User: The target is the Spo0E-like sporulation regulatory protein from Bacillales.

Target sequence: MDAKTLAEQIRELVEQLCLDAGYAAPELLAYIEKLEQDNRQMNQELKKLKLDAVRRASASAGMNSRLKDALRE

Starting minibinder: SAREVERLAKEIIRKLKELHRLNPKVSLRLIDRWAPVLDQGVREARQSAMMATYSGQIFSAVLDPVEFLVARAQ

Predicted structure:
């Protein structure tokens, strides 16, 4: 199974739907492509939020506080 | 919400079947290819609110042109 995004798969299906229906929808395809770009941005933000949560969990374990105290000295 | 994404997915399928009835060049085979992709969107929407928003935006965007094609075929 290829790692196609939801937006990529939907774009292909819409493109084929329009061809079969005899309708050219370049504005629609551009909008779907914009949604694909938004999805990549959201996935990047999700990765950042997950990494920040891991970092906060590490800080809860006291590692960040110990480093901070060491730097004050 | 995932529930709203599921509703949109069902509406898209219903409209695609209507489009096939009005314009048989839109084949049932093509519509059958939509089902697993829409199911993927619903599954992703259940993972998080962010994914539900994303899937909902895509499905809402798709519903408009599908409705347009149905109206055009009538």
């Amino acid at each position: 199974m290829d790692a196609k995004t939801l937006a990529e798969q939907i774009r292909e299906l819409v493109e084929q739907l329009c061809l079969d229906a005899g309708y050219a929808a370049p504005e629609l395809l551009a909008y779907i492509e914009k949604l694909e770009q938004d999805n990549r941005q959201m996935n990047q933000e999700l990765k950042k939020l997950k990494l920040d949560a891991v970092r906060r969990a590490s800080a809860s374990a006291g590692m960040n506080s110990r480093l901070k105290d060491a730097l004050r000295e | 919400s995932a529930r709203e994404v599921e509703r949109l997915a069902k509406e898209i399928i219903r409209k695609l079947k209507e489009l096939h009835r009005l314009n048989p060049k839109v084949s049932l085979r093509l519509i059958d290819r939509w089902a697993p992709v829409l199911d993927q969107g619903v599954r992703e929407a259940r993972q998080s609110a962010m994914m539900a928003t994303y899937s909902g935006q895509i499905f809402s965007a798709v519903l408009d042109p599908v409705e347009f094609l149905v109206a055009r075929a009538q």

All structures and outcomes here are computational predictions, not measurements.

I'm curious whether the binder swaps Leu30→Val/Arg72→Thr are predicted to hold the target more firmly.

Expert: No, about as firmly in the prediction, so the starting design remains the parent. In the binder's second helix, Val30 keeps target Leu17 but loses Gln16. In the third, Thr72 gives up arginine's hydrogen bond to the backbone of target Ala21. Neither contact seems essential in this design.

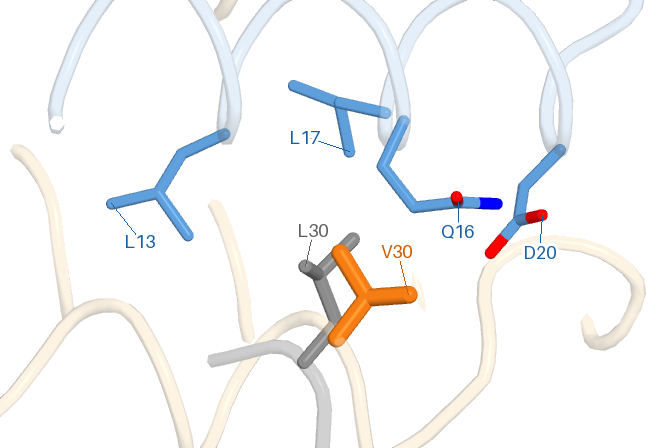
Leu30→Val, with the old side chain in gray, the new in orange, and target Leu13, Gln16, Leu17 and Asp20 in blue. Dashes in these pictures mark polar contacts in a single prediction; the text goes by what most predictions agree on, which may be fewer bonds.

User: Does Ala61→Leu/Pro65→Phe improve recognition of the target?

Expert: Yes, predicted recognition improves greatly, and this becomes the parent. Both swaps are in the third helix. Where proline meets only target Leu28, Phe65 also reaches Leu17, Cys18, Tyr23 and Ala25, a largely nonpolar patch suited to an aromatic ring. Leu61 keeps target Tyr31 and adds Leu28. This step alone cannot divide the credit.

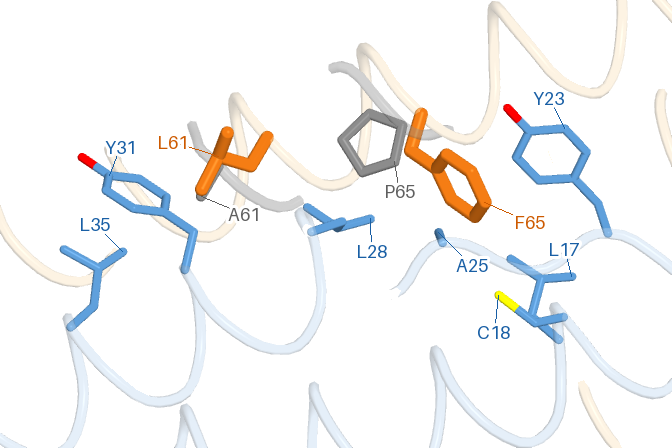
Ala61→Leu/Pro65→Phe among target residues including Leu17, Cys18, Tyr23, Leu28 and Tyr31.

User: Is Gly41→Ala/Ser55→Ile an improvement over that parent?

Expert: Yes, a predicted improvement, and both swaps carry forward. From the second and third helices, Ala41 and Ile55 settle against target Leu6, which their predecessors only graze. Elsewhere, the backbone of binder Ser27 gains a hydrogen bond to target Asp20, while binder Trp34 and Val37 lose target Ile10 and binder Gln40 loses its hydrogen bond to target Gln9. Covering Leu6 may help outweigh those losses.

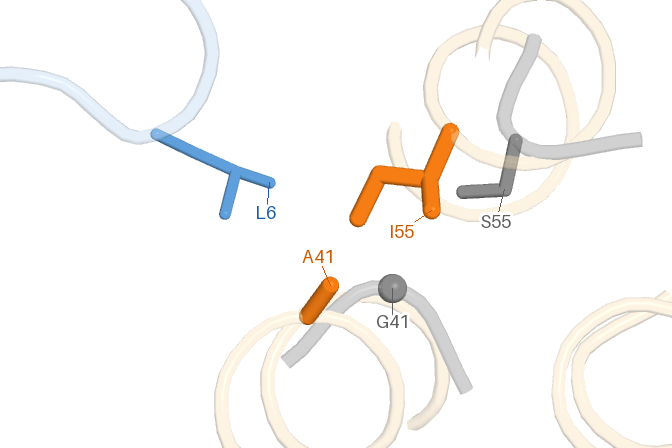
Gly41→Ala/Ser55→Ile beside target Leu6.

User: Would trading the parent for the Phe68→Ile variant improve our binder?

Expert: No, it's a predicted setback. In the third helix, Phe68 rests against target Tyr23, whereas isoleucine finds no lasting contact, suggesting that the ring's reach matters. Binder Ser27 also loses its hydrogen bond.

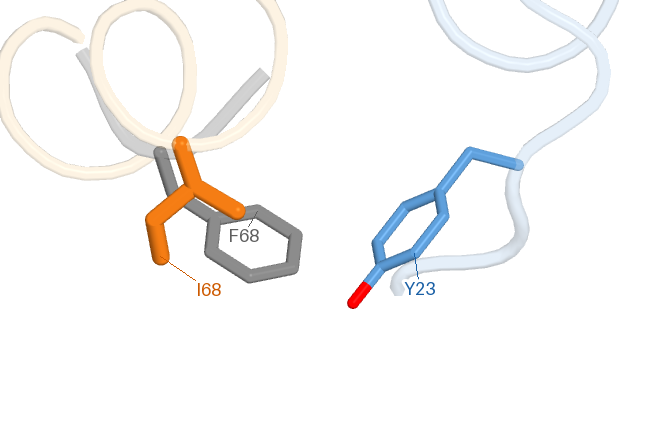
Phe68→Ile beside target Tyr23.

User: Can Val26→Ala/Leu30→Met be expected to out-bind the parent?

Expert: No, it is predicted to fall short. The binder's loop residue Val26 covers target Leu17, Asp20 and Ala21, and alanine appears too small to do so. Met30 keeps target Leu17 but loses Gln16, and the bond from binder Ser27 disappears. Either swap could be responsible.

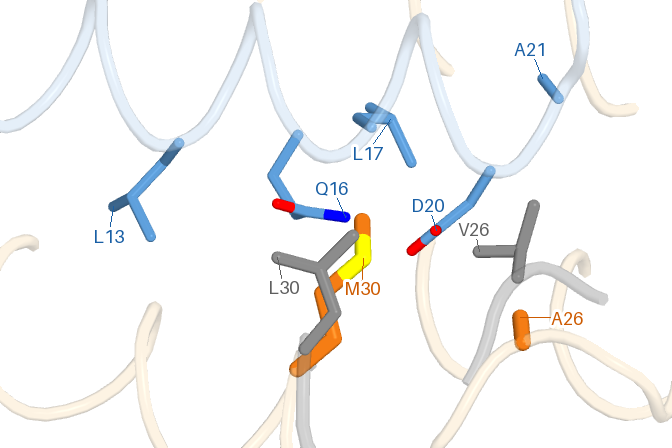
Val26→Ala/Leu30→Met with target Leu13, Gln16, Leu17, Asp20 and Ala21.

User: Does Ala49→Pro strengthen or weaken the modelled complex?

Expert: Neither, by prediction, so the parent stays. This third-helix position makes no consistent target contact with either residue. Proline often disrupts helices, but no cost shows here.

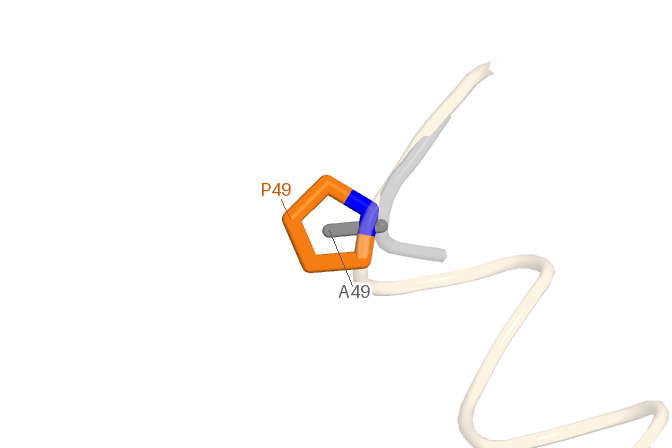
Ala49→Pro, with no target residue near enough to draw.

User: I'd like to know whether Lys25→Ser is predicted to grip the target more firmly.

Expert: No, the expected grip is about the same, and the swap is not kept. Both residues only brush target Asp20 from the binder's loop, so lysine's charge seems to contribute little. Binder Met50 loses target Asn43 without evident penalty.

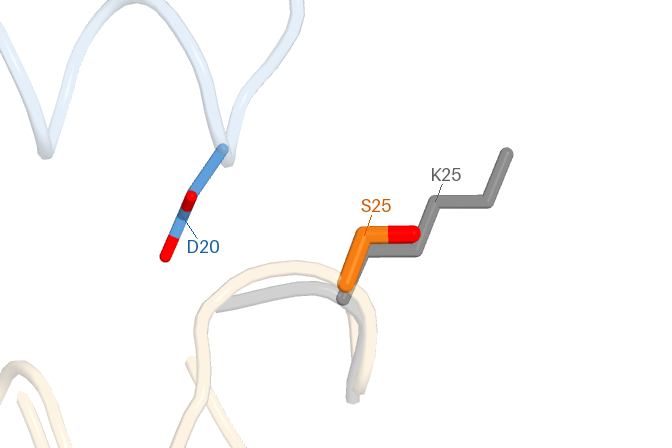
Lys25→Ser near target Asp20.

User: Does Leu30→Met/Leu69→Val confer better recognition?

Expert: No, predicted recognition worsens. In the third helix, Leu69 spans target Leu17, Ala21 and Tyr23, while the shorter valine reaches only Tyr23. Met30 again loses target Gln16. Binder Trp34 gains target Leu17, but binder Phe65 loses target Tyr23 and binder Ser27 loses its bond. Thinner nonpolar coverage is a plausible cause.

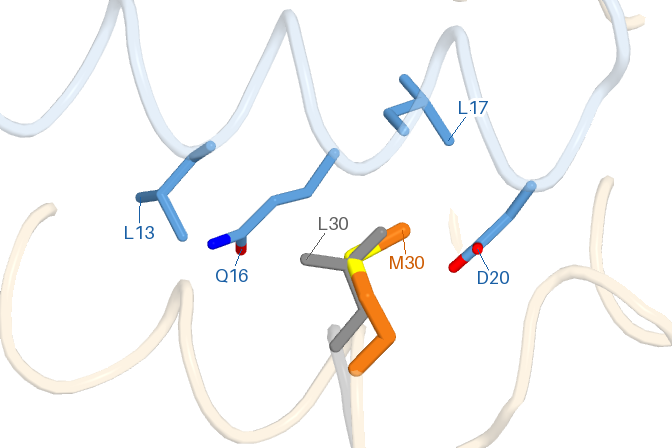
Leu30→Met with target Leu13, Gln16, Leu17 and Asp20.

User: Is Ser27→Arg/Tyr54→Ser an advance on the parent?

Expert: No, the prediction is a long way backward. Arg27 keeps the loop's backbone bond to target Asp20 and adds a salt bridge to it. In the third helix, however, Tyr54 lies along target Leu35, Glu36 and Asn39, and serine retains only Asn39. Losing the broad ring probably outweighs the new charge pair, though neither swap is tested alone.

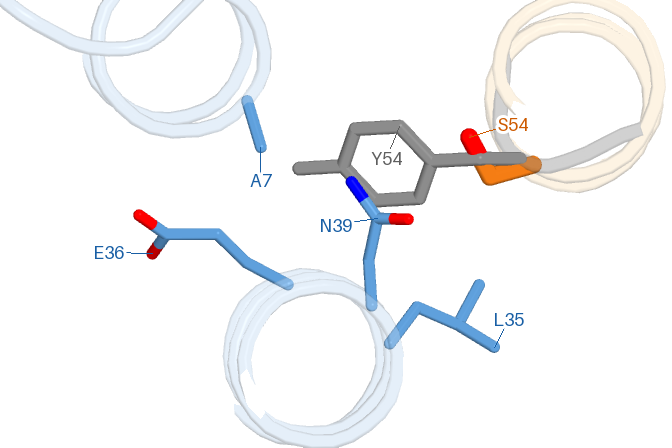
Tyr54→Ser with target Ala7, Leu35, Glu36 and Asn39.

User: Would adopting Gln57→Lys/Phe68→Asp give us a better binder?

Expert: No, a large setback is predicted. In the third helix, Lys57 touches target Leu35 as glutamine does, but Asp68 loses target Tyr23. The binder also loses Ser27's bond and Met50's contact with target Asn43. A short, charged side chain is probably a poor substitute for the ring, although lysine may share the blame.

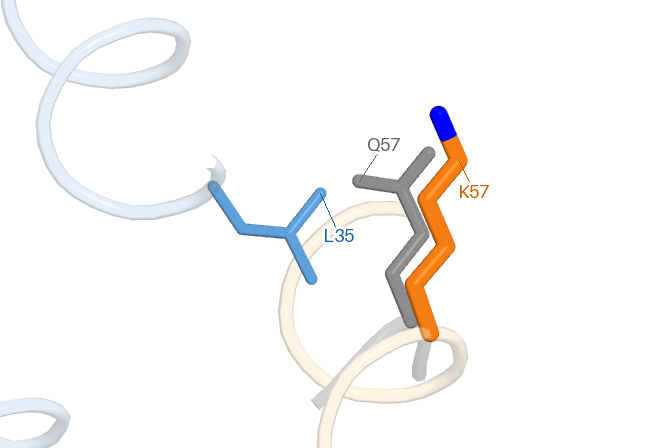
Gln57→Lys beside target Leu35.

User: Can Phe65→Met beat the parent's predicted binding?

Expert: No, it falls far short in the prediction. Methionine keeps target Leu17 and Leu28 and adds Val14, but loses Cys18, Tyr23 and Ala25. Binder Trp34 gains target Leu17, while binder Ser27's bond goes. This single swap suggests that the patch needs phenylalanine's flat shape as well as its nonpolar character.

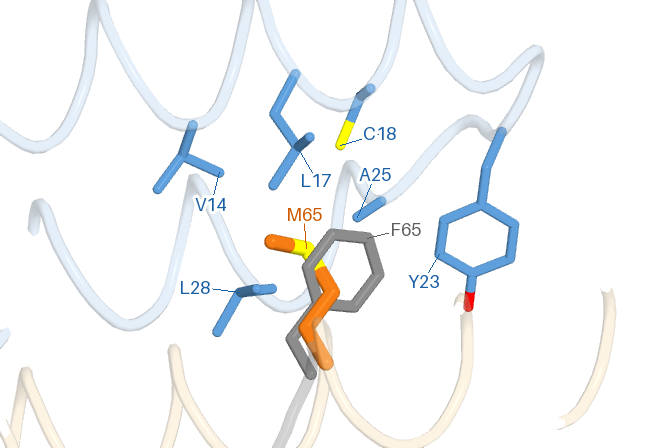
Phe65→Met with target Val14, Leu17, Cys18, Tyr23, Ala25 and Leu28.

User: Does Leu61→Val/Phe65→Ile make the modelled complex stronger or weaker?

Expert: Much weaker, as computed. Val61 keeps target Tyr31 and adds Ile32, but Ile65 meets only target Val14 and Leu28. The binder's Ser27 bond goes, as do contacts with target Glu36 and Asn43, although binder Leu19 gains target Leu17. Given the previous step, the missing ring is the likeliest cause.

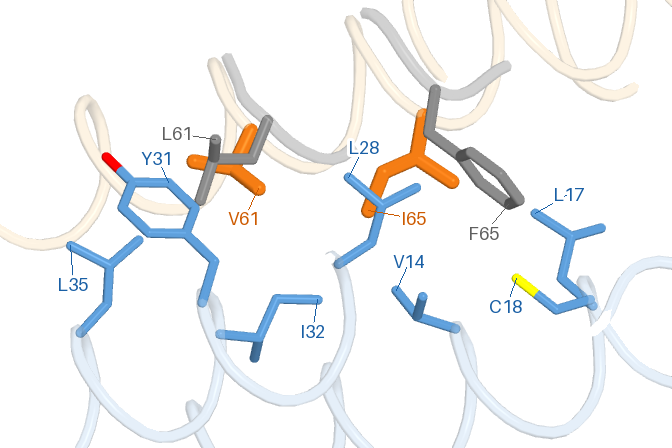
Leu61→Val/Phe65→Ile among target residues including Val14, Leu17, Leu28, Tyr31 and Ile32.

User: I wonder whether Leu69→Met/Arg72→Ala is expected to leave the target bound more firmly.

Expert: No, less firmly, according to the prediction. Met69 keeps target Leu17 and Tyr23 but loses Ala21. Arg72 bonds to the backbone of target Ala21 and leans on Tyr23, whereas alanine merely skims that ring. Binder Phe65 also loses target Leu17 and Tyr23, and binder Ser27 its bond, suggesting that the whole neighborhood loosens.

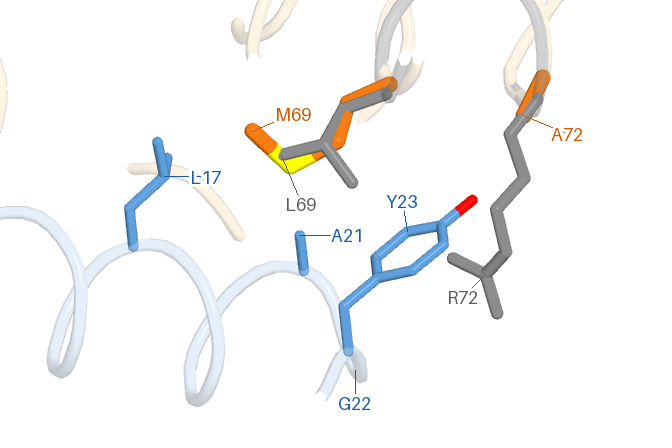
Leu69→Met/Arg72→Ala with target Leu17, Ala21, Gly22 and Tyr23.

User: Does Leu61→Ala improve recognition?

Expert: Yes, predicted recognition improves, making this the parent. Alanine still touches target Tyr31. Binder Ile58 gains target Ile32 and Leu35, and binder Arg72 gains a hydrogen bond to target Tyr23, though binder Met50 and Phe65 lose target Asn43 and Tyr23, respectively. The smaller side chain may let the helix seat better. This reversal also points to Phe65 as the source of the second step's gain.

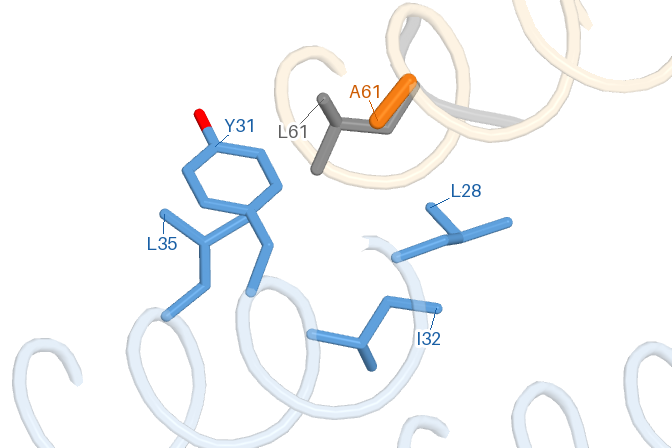
Leu61→Ala with target Leu28, Tyr31, Ile32 and Leu35.

User: Is Met50→Arg an improvement over this parent?

Expert: No, it's predicted to be on par, so methionine stays. In the third helix, Arg50 keeps target Met42, adds Leu46, and hydrogen-bonds to Asn39 and Asn43. The added contacts don't explain the tie; perhaps the cost of stripping water from polar groups offsets them.

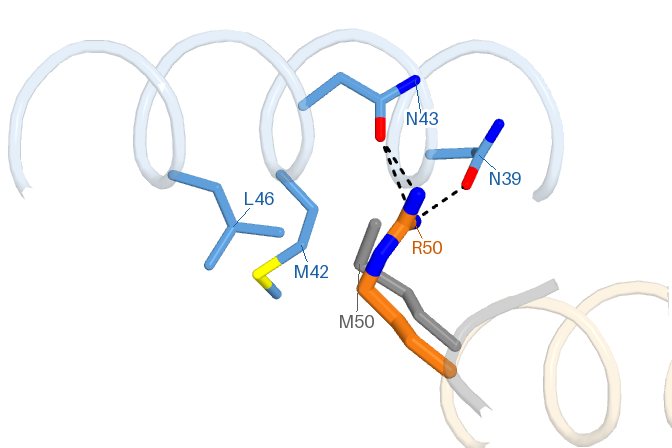
Met50→Arg with target Asn39, Met42, Asn43 and Leu46.

User: Would switching to Leu30→Phe/Phe65→Trp improve our binder?

Expert: No, the prediction is a setback. Phe30 keeps target Gln16 and Leu17 and adds Leu13. Trp65 gains target Tyr23 and Ala24 but loses Leu17, which binder Trp34 picks up. Binder Ser27's bond is lost. The bulkier rings may shift the fit, though neither can be singled out.

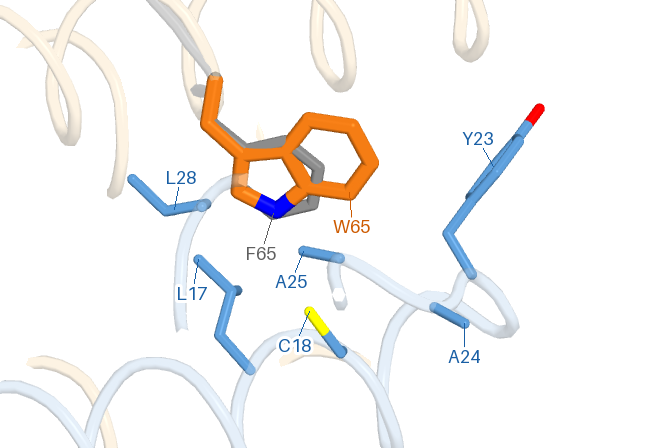
Phe65→Trp with target Leu17, Cys18, Tyr23, Ala24, Ala25 and Leu28.

User: Can Trp34→Pro/Arg72→Ile out-bind the parent in the predictions?

Expert: No, it is predicted to fall far short. Trp34 covers target Leu13 and Val14, while proline reaches only Leu13 and may distort the binder's second helix. Ile72 still touches target Tyr23, but its side chain cannot hydrogen-bond. Both swaps may contribute.

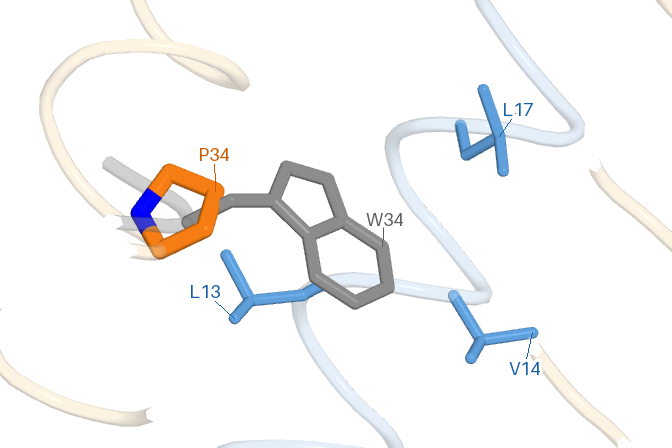
Trp34→Pro with target Leu13, Val14 and Leu17.

User: Which design is best overall, and what does this target want?

Expert: The best carries Gly41→Ala/Ser55→Ile/Pro65→Phe and is predicted to bind far better than the start, with a confidently modelled interface.

Its sequence: SAREVERLAKEIIRKLKELHRLNPKVSLRLIDRWAPVLDQAVREARQSAMMATYIGQIFSAVLDFVEFLVARAQ

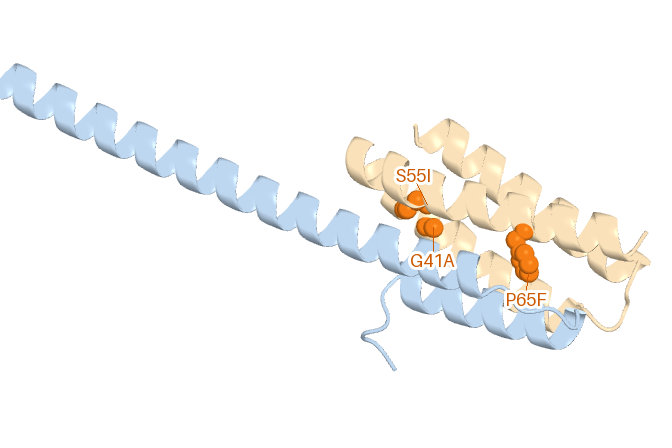
The whole final complex, with the target in pale blue, the binder in pale orange, and side chains changed from the start as orange spheres.

The predictions favor a mostly nonpolar face built from the binder's second and third helices. The clearest preference is phenylalanine at binder position 65, against target Leu17, Cys18, Ala25 and Leu28. Single swaps also support Phe68 against target Tyr23 and a small Ala61 against target Tyr31.

Paired swaps suggest, less certainly, keeping the binder's aromatic Trp34 by target Leu13 and Val14, and its Tyr54 along target Leu35, Glu36 and Asn39. They likewise favor the binder's aliphatic Val26 and Leu69 around target Leu17 and Ala21, and its Ala41 and Ile55 over target Leu6. Hydrogen bonds from the binder's Ser27 backbone to target Asp20 and from its Arg72 to target Tyr23 accompany this fit, but their separate value is untested.

The predictions argue against removing those aromatic rings, shortening binder Val26 or Leu69, or adding bulk at binder position 61 or at 30 and 65 together. Extra polar contacts alone, as at binder position 50, bring no predicted gain.